# Editing a minibinder against an allene oxide cyclase barrel-like domain

A phenylalanine stood out at this site, offering its backbone to a binder strand and its ring to a binder helix. It belonged to the target, an allene oxide cyclase barrel-like domain-containing protein from Streptomycetaceae. All structures and outcomes here were predicted by computer, and no binding was measured.

Target sequence, possibly a single domain: MHHLKRVGLSAATGLAALLACAAPASAVGDDTYDPSHQETLFHLITQPTDQSFLDLDGLGPSQGDELIISGNVLQNSQQVGTFSEVCTITRVAPPDQSDLLCEGTLVLPQGQITFQGRFTIMAGGPSDVTLAITGGTGVYRTAHGFIQAVNPGAAQTEIVVHLIP

Starting minibinder, 91 residues: MIIEFTSDVVAIEVVAVGDDRSELRLLDEDGNVLAVYPLDIPKPDPRLIYFLIMLLYFFGPGPDDDYRRDFDVEYEEDRLVVVQRLVRKDD

The two are predicted to dock like this:
């Protein structure tokens, strides 16, 4: 009865009830919507025009080798910009896996968006490719969010940009 | 070494050419050699299979939505070939 009064009563009574009540009330939509705090989605097509593999030792895939890609960015079948991407092999796991660390930039009319992520390639190709938005320039100077590739490996890769400006 | 790709590349061949060297050859759909790159290996080995698949996956022509990629592999003592095929998703 002596030392449990301070901790047991406060933790049991206040914590569980307050958390349960707070969640339903905060989930209700309200009139404080601010588009600058909401995720903006836009769909782009990346169309590679220059593609190279840098094989540092001439012995096939090894740590430090690079996939170097640049090309056009399309929106509604119209070129709206360009992109550059470099992926570095950070691990080769025989017989069938390589880990790639990728970074790149979308160059758009109103500024640049930078992105980065890591994924693993296997014989069937990558399953899901999601890359973090790491920043930007111009109207994108406070950008964050992520980019998701839809059907990676298609002839022209559709990307969905989940932008938080 | 920098290996440059075009959208016409659908197959890659690695063949021993003597003197402890091999060649990496980029091929089009008709089997024409589009480019040749030296490799400092005496002959192809099985580790190259997934490397060539990776290169074709990233740099080869991609399918439209009705198709997926598959790869045929021929491996002999002095020659390795990986060929991209497009397979209809319902097949």
């Amino acid at each position: 009865m002596h030392h449990l009064k301070r901790v047991g009563l406060s933790a049991a009574t206040g914590l569980a009830a307050l958390l349960a009540c707070a969640a339903p009330a905060s989930a209700v939509g309200d009139d404080t919507y601010d588009p600058s705090h909401q995720e903006t989605l836009f769909h782009l097509i990346t169309q590679p025009t220059d593609q190279s593999f840098l094989d540092l030792d001439g012995l096939g895939p090894s740590q430090g080798d690079e996939l170097i890609i640049s090309g056009n960015v399309l929106q509604n079948s119209q070129q709206v910009g360009t992109f550059s991407e470099v992926c570095t092999i950070t691990r080769v796991a025989p017989p069938d896996q390589s880990d790639l660390l990728c970074e790149g930039t979308l160059v758009l009319p109103q500024g640049q968006i930078t992105f980065q992520g890591r994924f693993t390639i296997m014989a069937g190709g990558p399953s899901d490719v999601t890359l973090a938005i790491t920043g930007g320039t111009g109207v994108y100077r406070t950008a964050h969010g992520f980019i998701q590739a839809v059907n990676p490996g298609a002839a022209q890769t559709e990307i969905v940009v989940h932008l938080i400006p | 070494m920098i290996i440059e790709f075009t959208s016409d590349v659908v197959a890659i061949e690695v063949v021993a050419v003597g003197d402890d060297r091999s060649e990496l050859r980029l091929l089009d759909e008709d089997g024409n050699v589009l480019a040749v790159y030296p490799l400092d290996i005496p002959k192809p080995d099985p580790r190259l299979i997934y490397f060539l698949i990776m290169l074709l996956y990233f740099f080869g022509p991609g399918p439209d939505d009705d198709y997926r990629r598959d790869f045929d592999v021929e491996y002999e003592e002095d020659r390795l070939v990986v060929v991209q095929r497009l397979v209809r998703k319902d097949d």

That phenylalanine was Phe53. The binder's first strand paired with the target's Gln51, Phe53 and Asp55, while its helix covered a hydrophobic patch that included the target's Leu67, Leu100, Phe119 and Ile121. Each step edited the best design so far, so edited residues always belonged to the binder.

## Step 1: Met1 to Lys, Tyr57 to Trp

Met1 lay against the target's Asp55, while Tyr57, on the helix, touched target loop residues Gly125, Pro126 and Gly153 and hydrogen-bonded to the Pro152 backbone. The variant ranked about the same and was not kept. Lysine retained only the backbone pairing, and tryptophan traded the hydrogen bond for packing on Pro152, perhaps an even exchange.

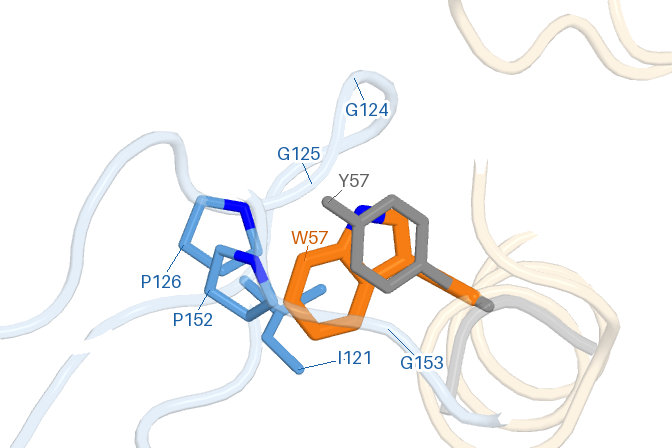
Tyr57 to Trp, with the old side chain gray, the new one orange, and target residues including Pro126 and Pro152 blue. Each close-up shows one of several predicted models, with close polar atoms joined by dashes; the discussion ignores those that don't recur across predictions.

## Step 2: Leu55 to Ala, Phe58 to Trp

On the helix, Leu55 met the target's Phe53, and Phe58 reached into the hydrophobic patch. This pair ranked worse, and the binder could not be placed reliably. Alanine may have left a gap, or tryptophan may have crowded the patch.

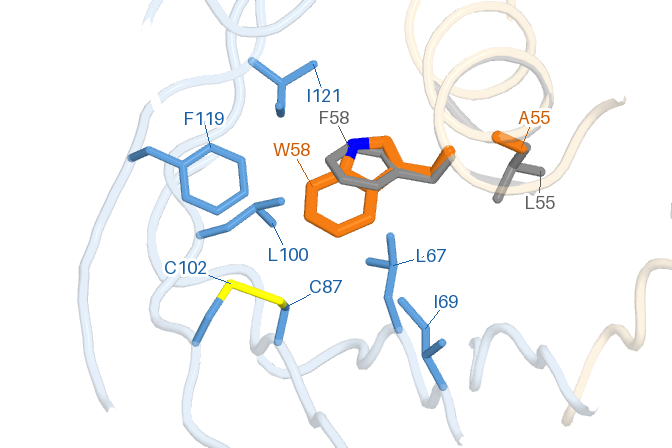
Phe58 to Trp and Leu55 to Ala, with the target's Leu67, Leu100 and Phe119.

## Step 3: Ile2 to Trp, Ile3 to Arg, Phe51 to Pro, Phe59 to Arg

Ile2 grazed the target strand, and Ile3 paired with it at Phe53. The helix residues Phe51 and Phe59 both touched that ring, and Phe59 also met the target's Leu67 and Ile69. The result ranked worse, with no dependable pose. Charges on a hydrophobic surface and proline in a helix were both plausible causes.

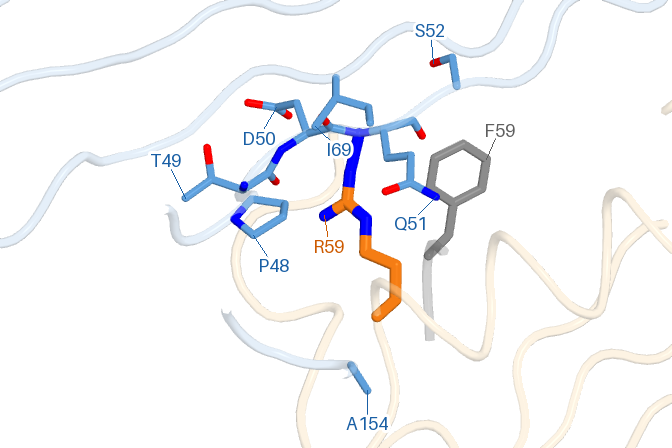
Phe59 to Arg, with the target's Gln51, Ser52 and Ile69.

## Step 4: Asp40 to Leu, Gly62 to Phe

Both residues sat in loops: Asp40 shared a backbone hydrogen bond with the target's Gly58, and Gly62 skimmed its Gly153 through Ala155. The edits ranked worse and left the docking uncertain. Glycine and aspartate suit tight turns, so their hydrophobic replacements may have distorted the loops.

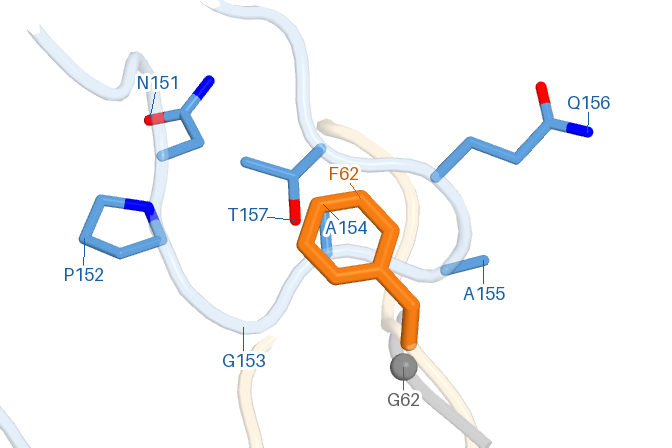
Gly62 to Phe, with target residues Asn151 through Thr157.

## Step 5: Glu4 to Arg, Ser7 to Pro, Val10 to Ser, Gln84 to Ala

Glu4, on the first strand, brushed the target's Gln51 and Ser52; the others made no lasting contact. This combination ranked better, and all four edits were carried forward. The binder shifted and its Arg69 lost a hydrogen bond to the target's Gly153, but no edited residue gained a contact that explained the improvement.

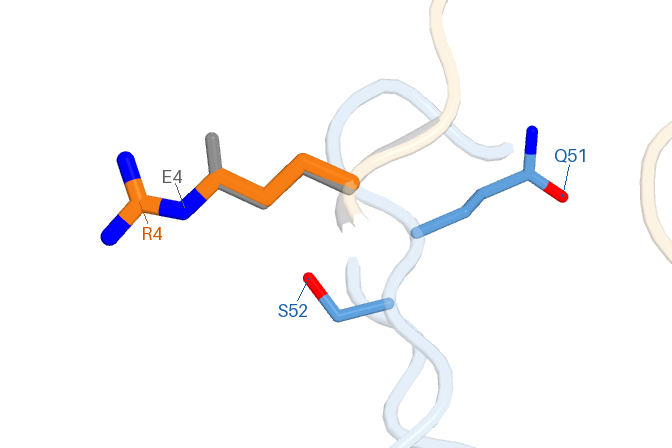
Glu4 to Arg, with the target's Gln51 and Ser52.

## Step 6: Ile41 to Val, Tyr67 to Phe

Loop residue Ile41 now only grazed the target's Leu59, and Tyr67, on the fifth strand, had no regular target partner. The variant ranked far worse. It docked differently, with neither new residue holding the target. Such small local changes did not account for so large a drop.

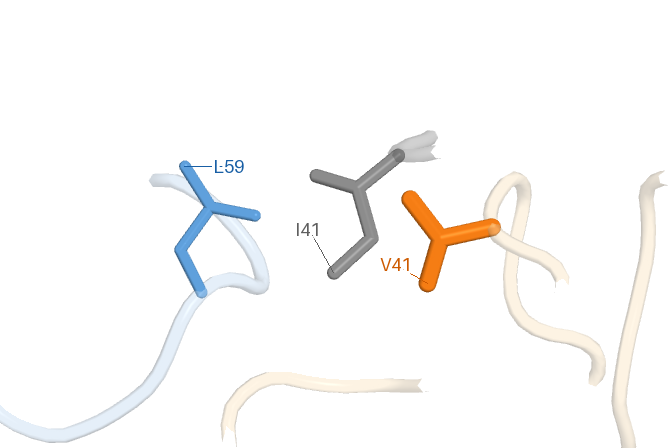
Ile41 to Val, with the target's Leu59.

## Step 7: Leu55 to Pro

Leu55 rested on the target's Phe53 from within the helix. Its replacement ranked far worse. The contact vanished and the binder moved, probably because proline, which cannot donate a backbone hydrogen bond, disturbed the helix.

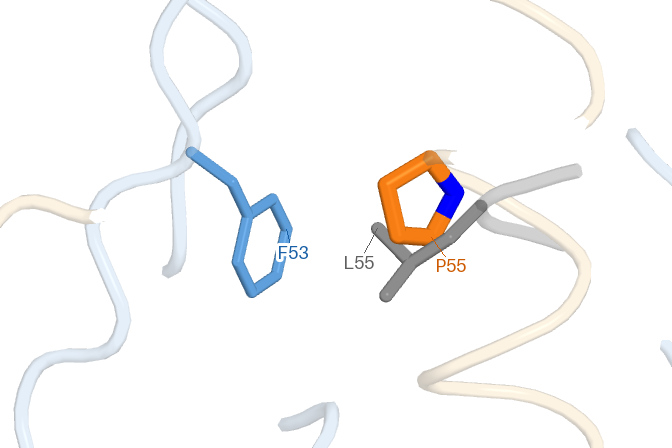
Leu55 to Pro, with the target's Phe53.

## Step 8: Ile3 to Asp, Tyr57 to Ile

Ile3 paired with the target's Phe53 backbone, and Tyr57 lay on its Pro126 and Gly153. Together the edits ranked far worse, and no trustworthy pose emerged. A charge beside Phe53, the loss of the flat ring at position 57, or both could have been responsible.

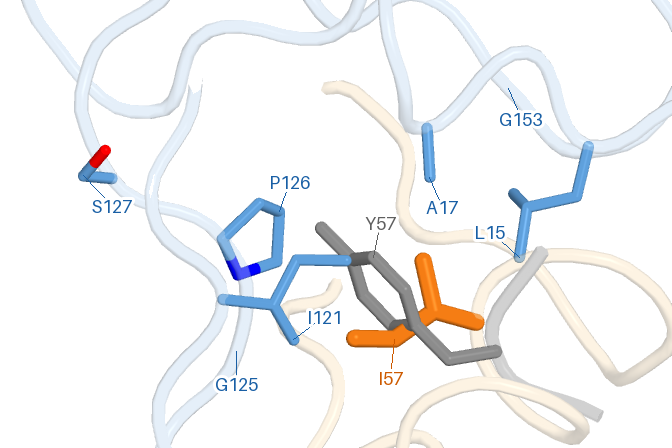
Tyr57 to Ile, with the target's Ile121, Pro126 and Gly153.

## Step 9: Phe71 to Tyr

Phe71, on the fifth strand, had no sustained contact with the target. Adding a hydroxyl ranked better, and the edit was kept. Tyrosine had no such contact either, but the binder resettled: its Phe5 met the target's Gln51, and its Tyr57 and Gly60 hydrogen-bonded to the target backbone at Pro126 and Ala154, respectively. The benefit therefore seemed indirect.

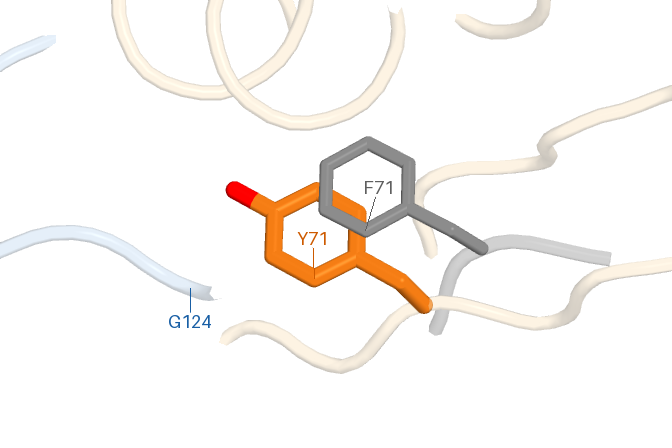
Phe71 to Tyr, with the target's Gly124.

## Step 10: Ile3 to Tyr, Phe51 to Ile, Met54 to Phe, Pro63 to Thr

Ile3, Phe51 and Met54 all engaged the target's Phe53, while loop residue Pro63 touched its Asn151. The set ranked worse. Tyr3 gained packing on Phe53 and a hydrogen bond to the target's Asp55, but positions 51 and 54 left Phe53, Thr63 loosened, and the binder's Tyr50 lost hydrogen bonds. Those losses may have outweighed the gains.

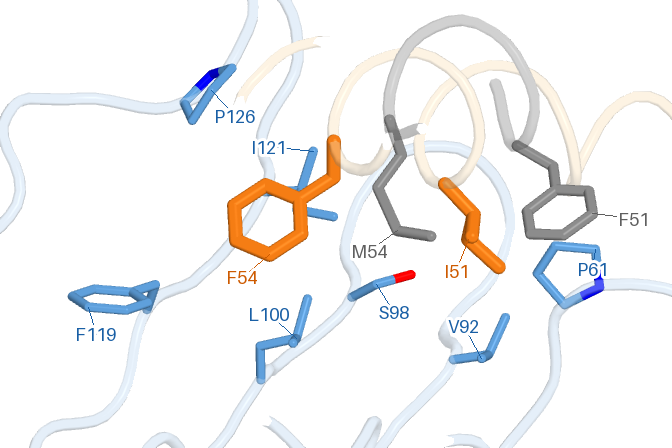
Met54 to Phe and Phe51 to Ile, with the target's Pro61, Val92, Leu100 and Phe119.

## Step 11: Met1 to Lys

Met1 both paired with and leaned on the target's Asp55. Lysine left the ranking essentially unchanged and was not adopted. The backbone hydrogen bond survived without the packing, suggesting that this side chain mattered little.

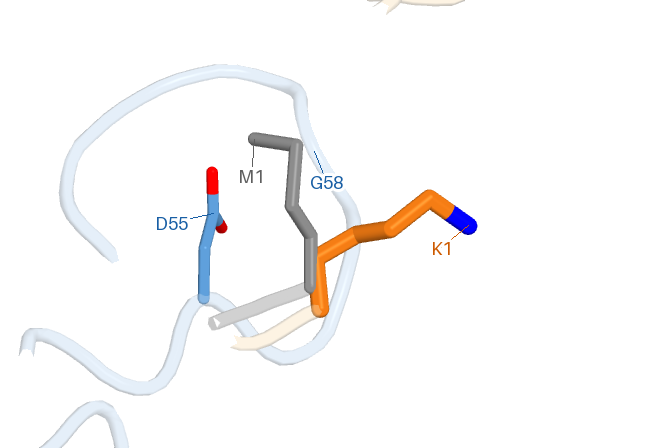
Met1 to Lys, with the target's Asp55 and Gly58.

## Step 12: Tyr50 to Phe, Tyr57 to Asn

From the helix, Tyr50 packed broadly and hydrogen-bonded to the target's Ser98 and Ile121, while Tyr57 covered its Gly125, Pro126 and Pro152. The design ranked worse. Phe50 lay on the target's Pro95, Asp96 and Ala123 without hydrogen bonds, and Asn57 reached only Gly125. Either loss could have mattered.

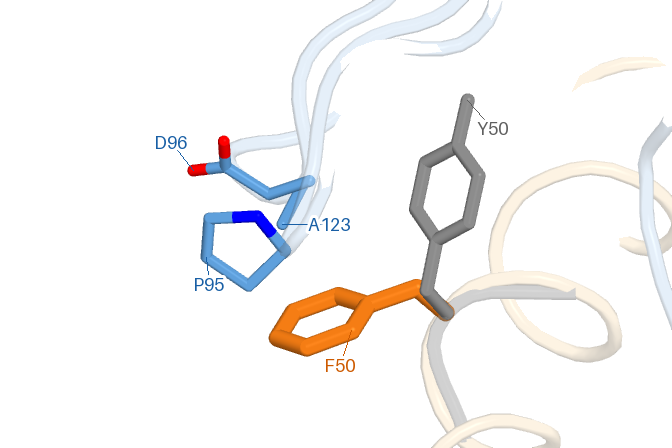
Tyr50 to Phe, with the target's Pro95, Asp96 and Ala123.

## Step 13: Asp64 to Tyr, Tyr71 to Thr

Asp64, in a loop, just reached the target's Asn151; Tyr71 had no stable target contact. These edits ranked worse. Tyr64 met the target's Gly153, but as the pose moved, the binder's Tyr50 lost hydrogen bonds and its Met54 left the target's Phe53. Removing the ring at position 71 may have undone its indirect benefit.

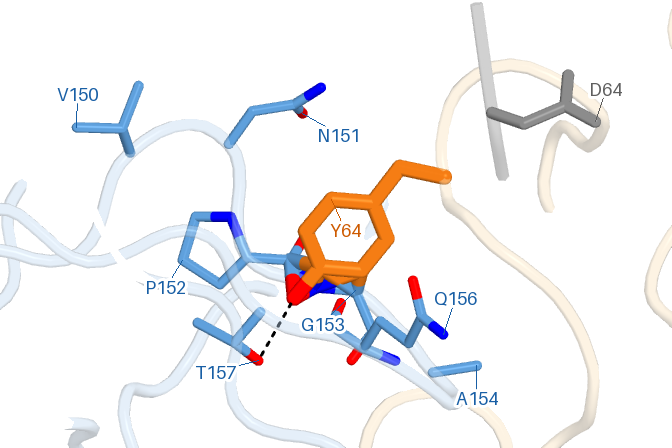
Asp64 to Tyr, with the target's Asn151, Pro152 and Gly153.

## Step 14: Leu39 to Val, Tyr57 to Trp

Leu39, on the fourth strand, skimmed the target's Gly58, and Tyr57 still covered its Gly125, Pro126 and Pro152. The pair ranked far better and became the best design so far. Val39 joined the binder's Val14, Leu24 and Leu48 around the target's Leu59, while Trp57 extended onto the target's Phe119, Ile121 and Gly124. More buried hydrophobic surface probably helped, though neither edit could be credited alone, and tryptophan had brought no gain in step 1.

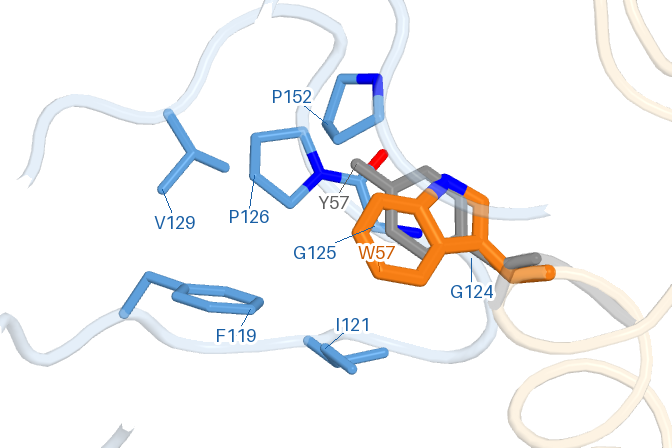
Tyr57 to Trp, with the target's Phe119, Ile121, Pro126 and Pro152.

## Step 15: Met54 to Phe, Trp57 to Tyr

Met54 touched the target's Phe53, Ile89 and Ile121, and Trp57 bridged its Phe119 and Pro152. The variant ranked about level and was set aside. Tyrosine lost both bridged residues but hydrogen-bonded to the target's Pro126, while Phe54 added its Leu67, Ser98 and Leu100. Either the edits offset each other or tryptophan was dispensable.

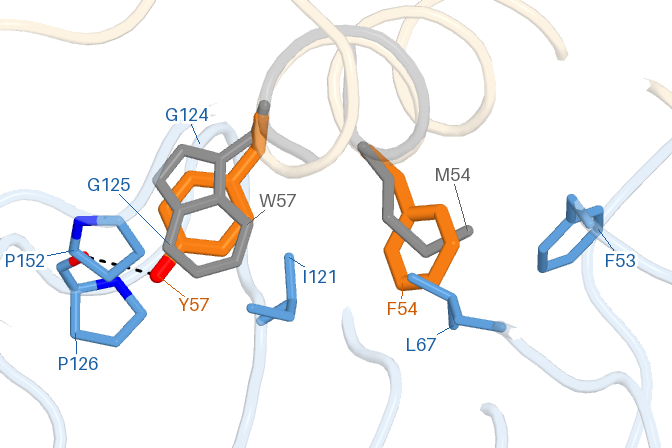
Trp57 to Tyr and Met54 to Phe, with the target's Phe53, Leu67, Ile121 and Pro126.

## Step 16: Pro63 to Ala, Arg88 to Lys

Pro63 rested on the target's Asn151, and Arg88, on the sixth strand, had no lasting target contact. The ranking hardly moved, so neither edit was kept. Alanine still touched Asn151 and lysine preserved the charge, which likely left the interface much as before.

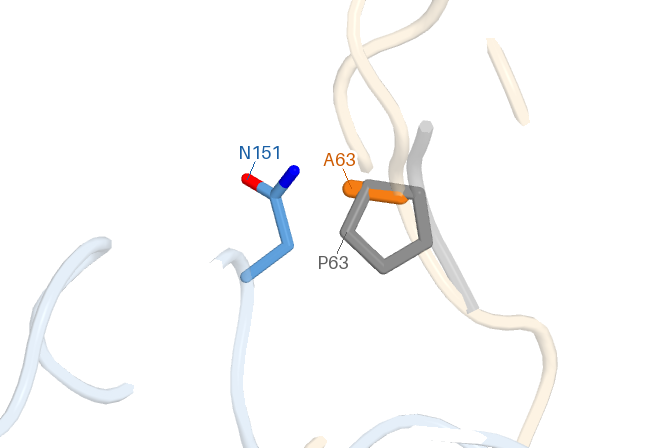
Pro63 to Ala, with the target's Asn151.

## Step 17: Arg21 to Lys, Ile41 to Gln, Met54 to Phe, Trp57 to Tyr

Arg21, on the third strand, lacked a target partner, Ile41 brushed the target's Leu59, and Met54 and Trp57 shared its Ile121. This design ranked about the same and was not retained. Lys21 and Gln41 added no contacts, and Phe54 again spread across the patch as Tyr57 covered less, suggesting a similar trade.

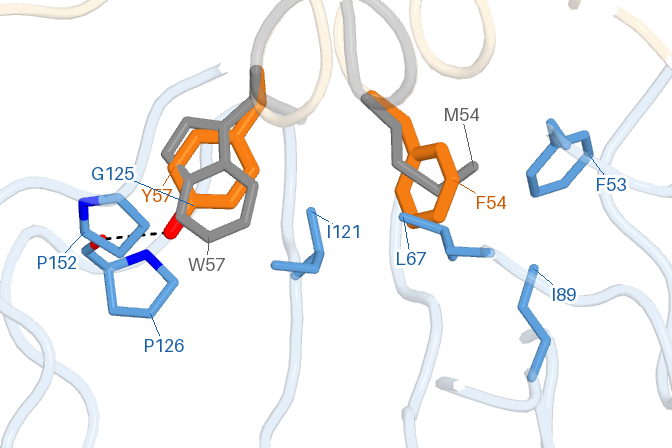
Trp57 to Tyr and Met54 to Phe, with the target's Phe53, Ile89, Ile121 and Pro126.

## Step 18: Val14 to Arg, Phe51 to Ala

Val14, on the second strand, touched the target's Leu59, while Phe51 spanned its Phe53, Leu59, Gly60 and Pro61. The result ranked far worse. Arg14 lost contact, Ala51 kept only Pro61, and the binder's Leu24, Val39 and Leu48 all released Leu59. Adding a charge and removing a ring apparently dismantled that cluster.

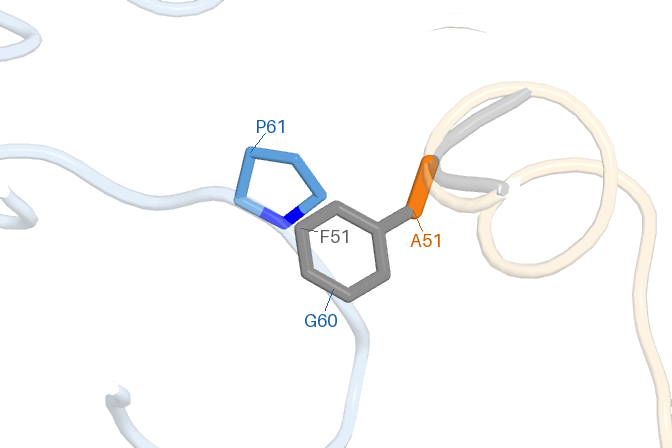
Phe51 to Ala, with the target's Gly60 and Pro61.

## What this target wanted from a binder

The overall best design came from step 14 and ranked far better than the start. It carried Glu4 to Arg, Ser7 to Pro, Val10 to Ser, Leu39 to Val, Tyr57 to Trp, Phe71 to Tyr and Gln84 to Ala.

Final sequence: MIIRFTPDVSAIEVVAVGDDRSELRLLDEDGNVLAVYPVDIPKPDPRLIYFLIMLLWFFGPGPDDDYRRDYDVEYEEDRLVVVARLVRKDD

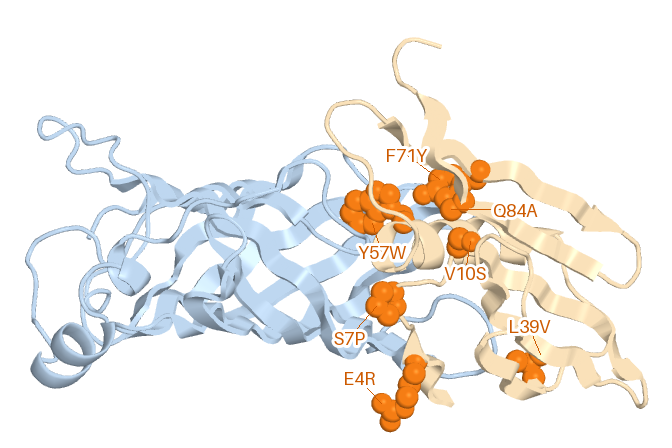
The final complex, with the target pale blue, the binder pale orange, and side chains that differ from the start as orange spheres.

The predictions favored a binder strand pairing through positions 1, 3 and 5 with the target's Asp55, Phe53 and Gln51. Beside it, they favored a hydrophobic helix face, with Phe51, Met54 and Leu55 around the target's Phe53, and Phe58 and Phe59 on the neighboring patch. Position 57 suited a large aromatic: tryptophan, or tyrosine alongside Phe54. Aliphatic side chains at 14, 24, 39 and 48 enclosed the target's Leu59. Tyrosine beat phenylalanine at 71, and less certainly at 50.

The predictions disfavored proline in the helix. They also cautioned against charges at 3, 14 or 59, smaller side chains at 51, 55 or 57, tryptophan at 58, bulky hydrophobic residues at loop positions 40, 62 or 64, and trimming 41 and 67 together, although these warnings came from combined edits.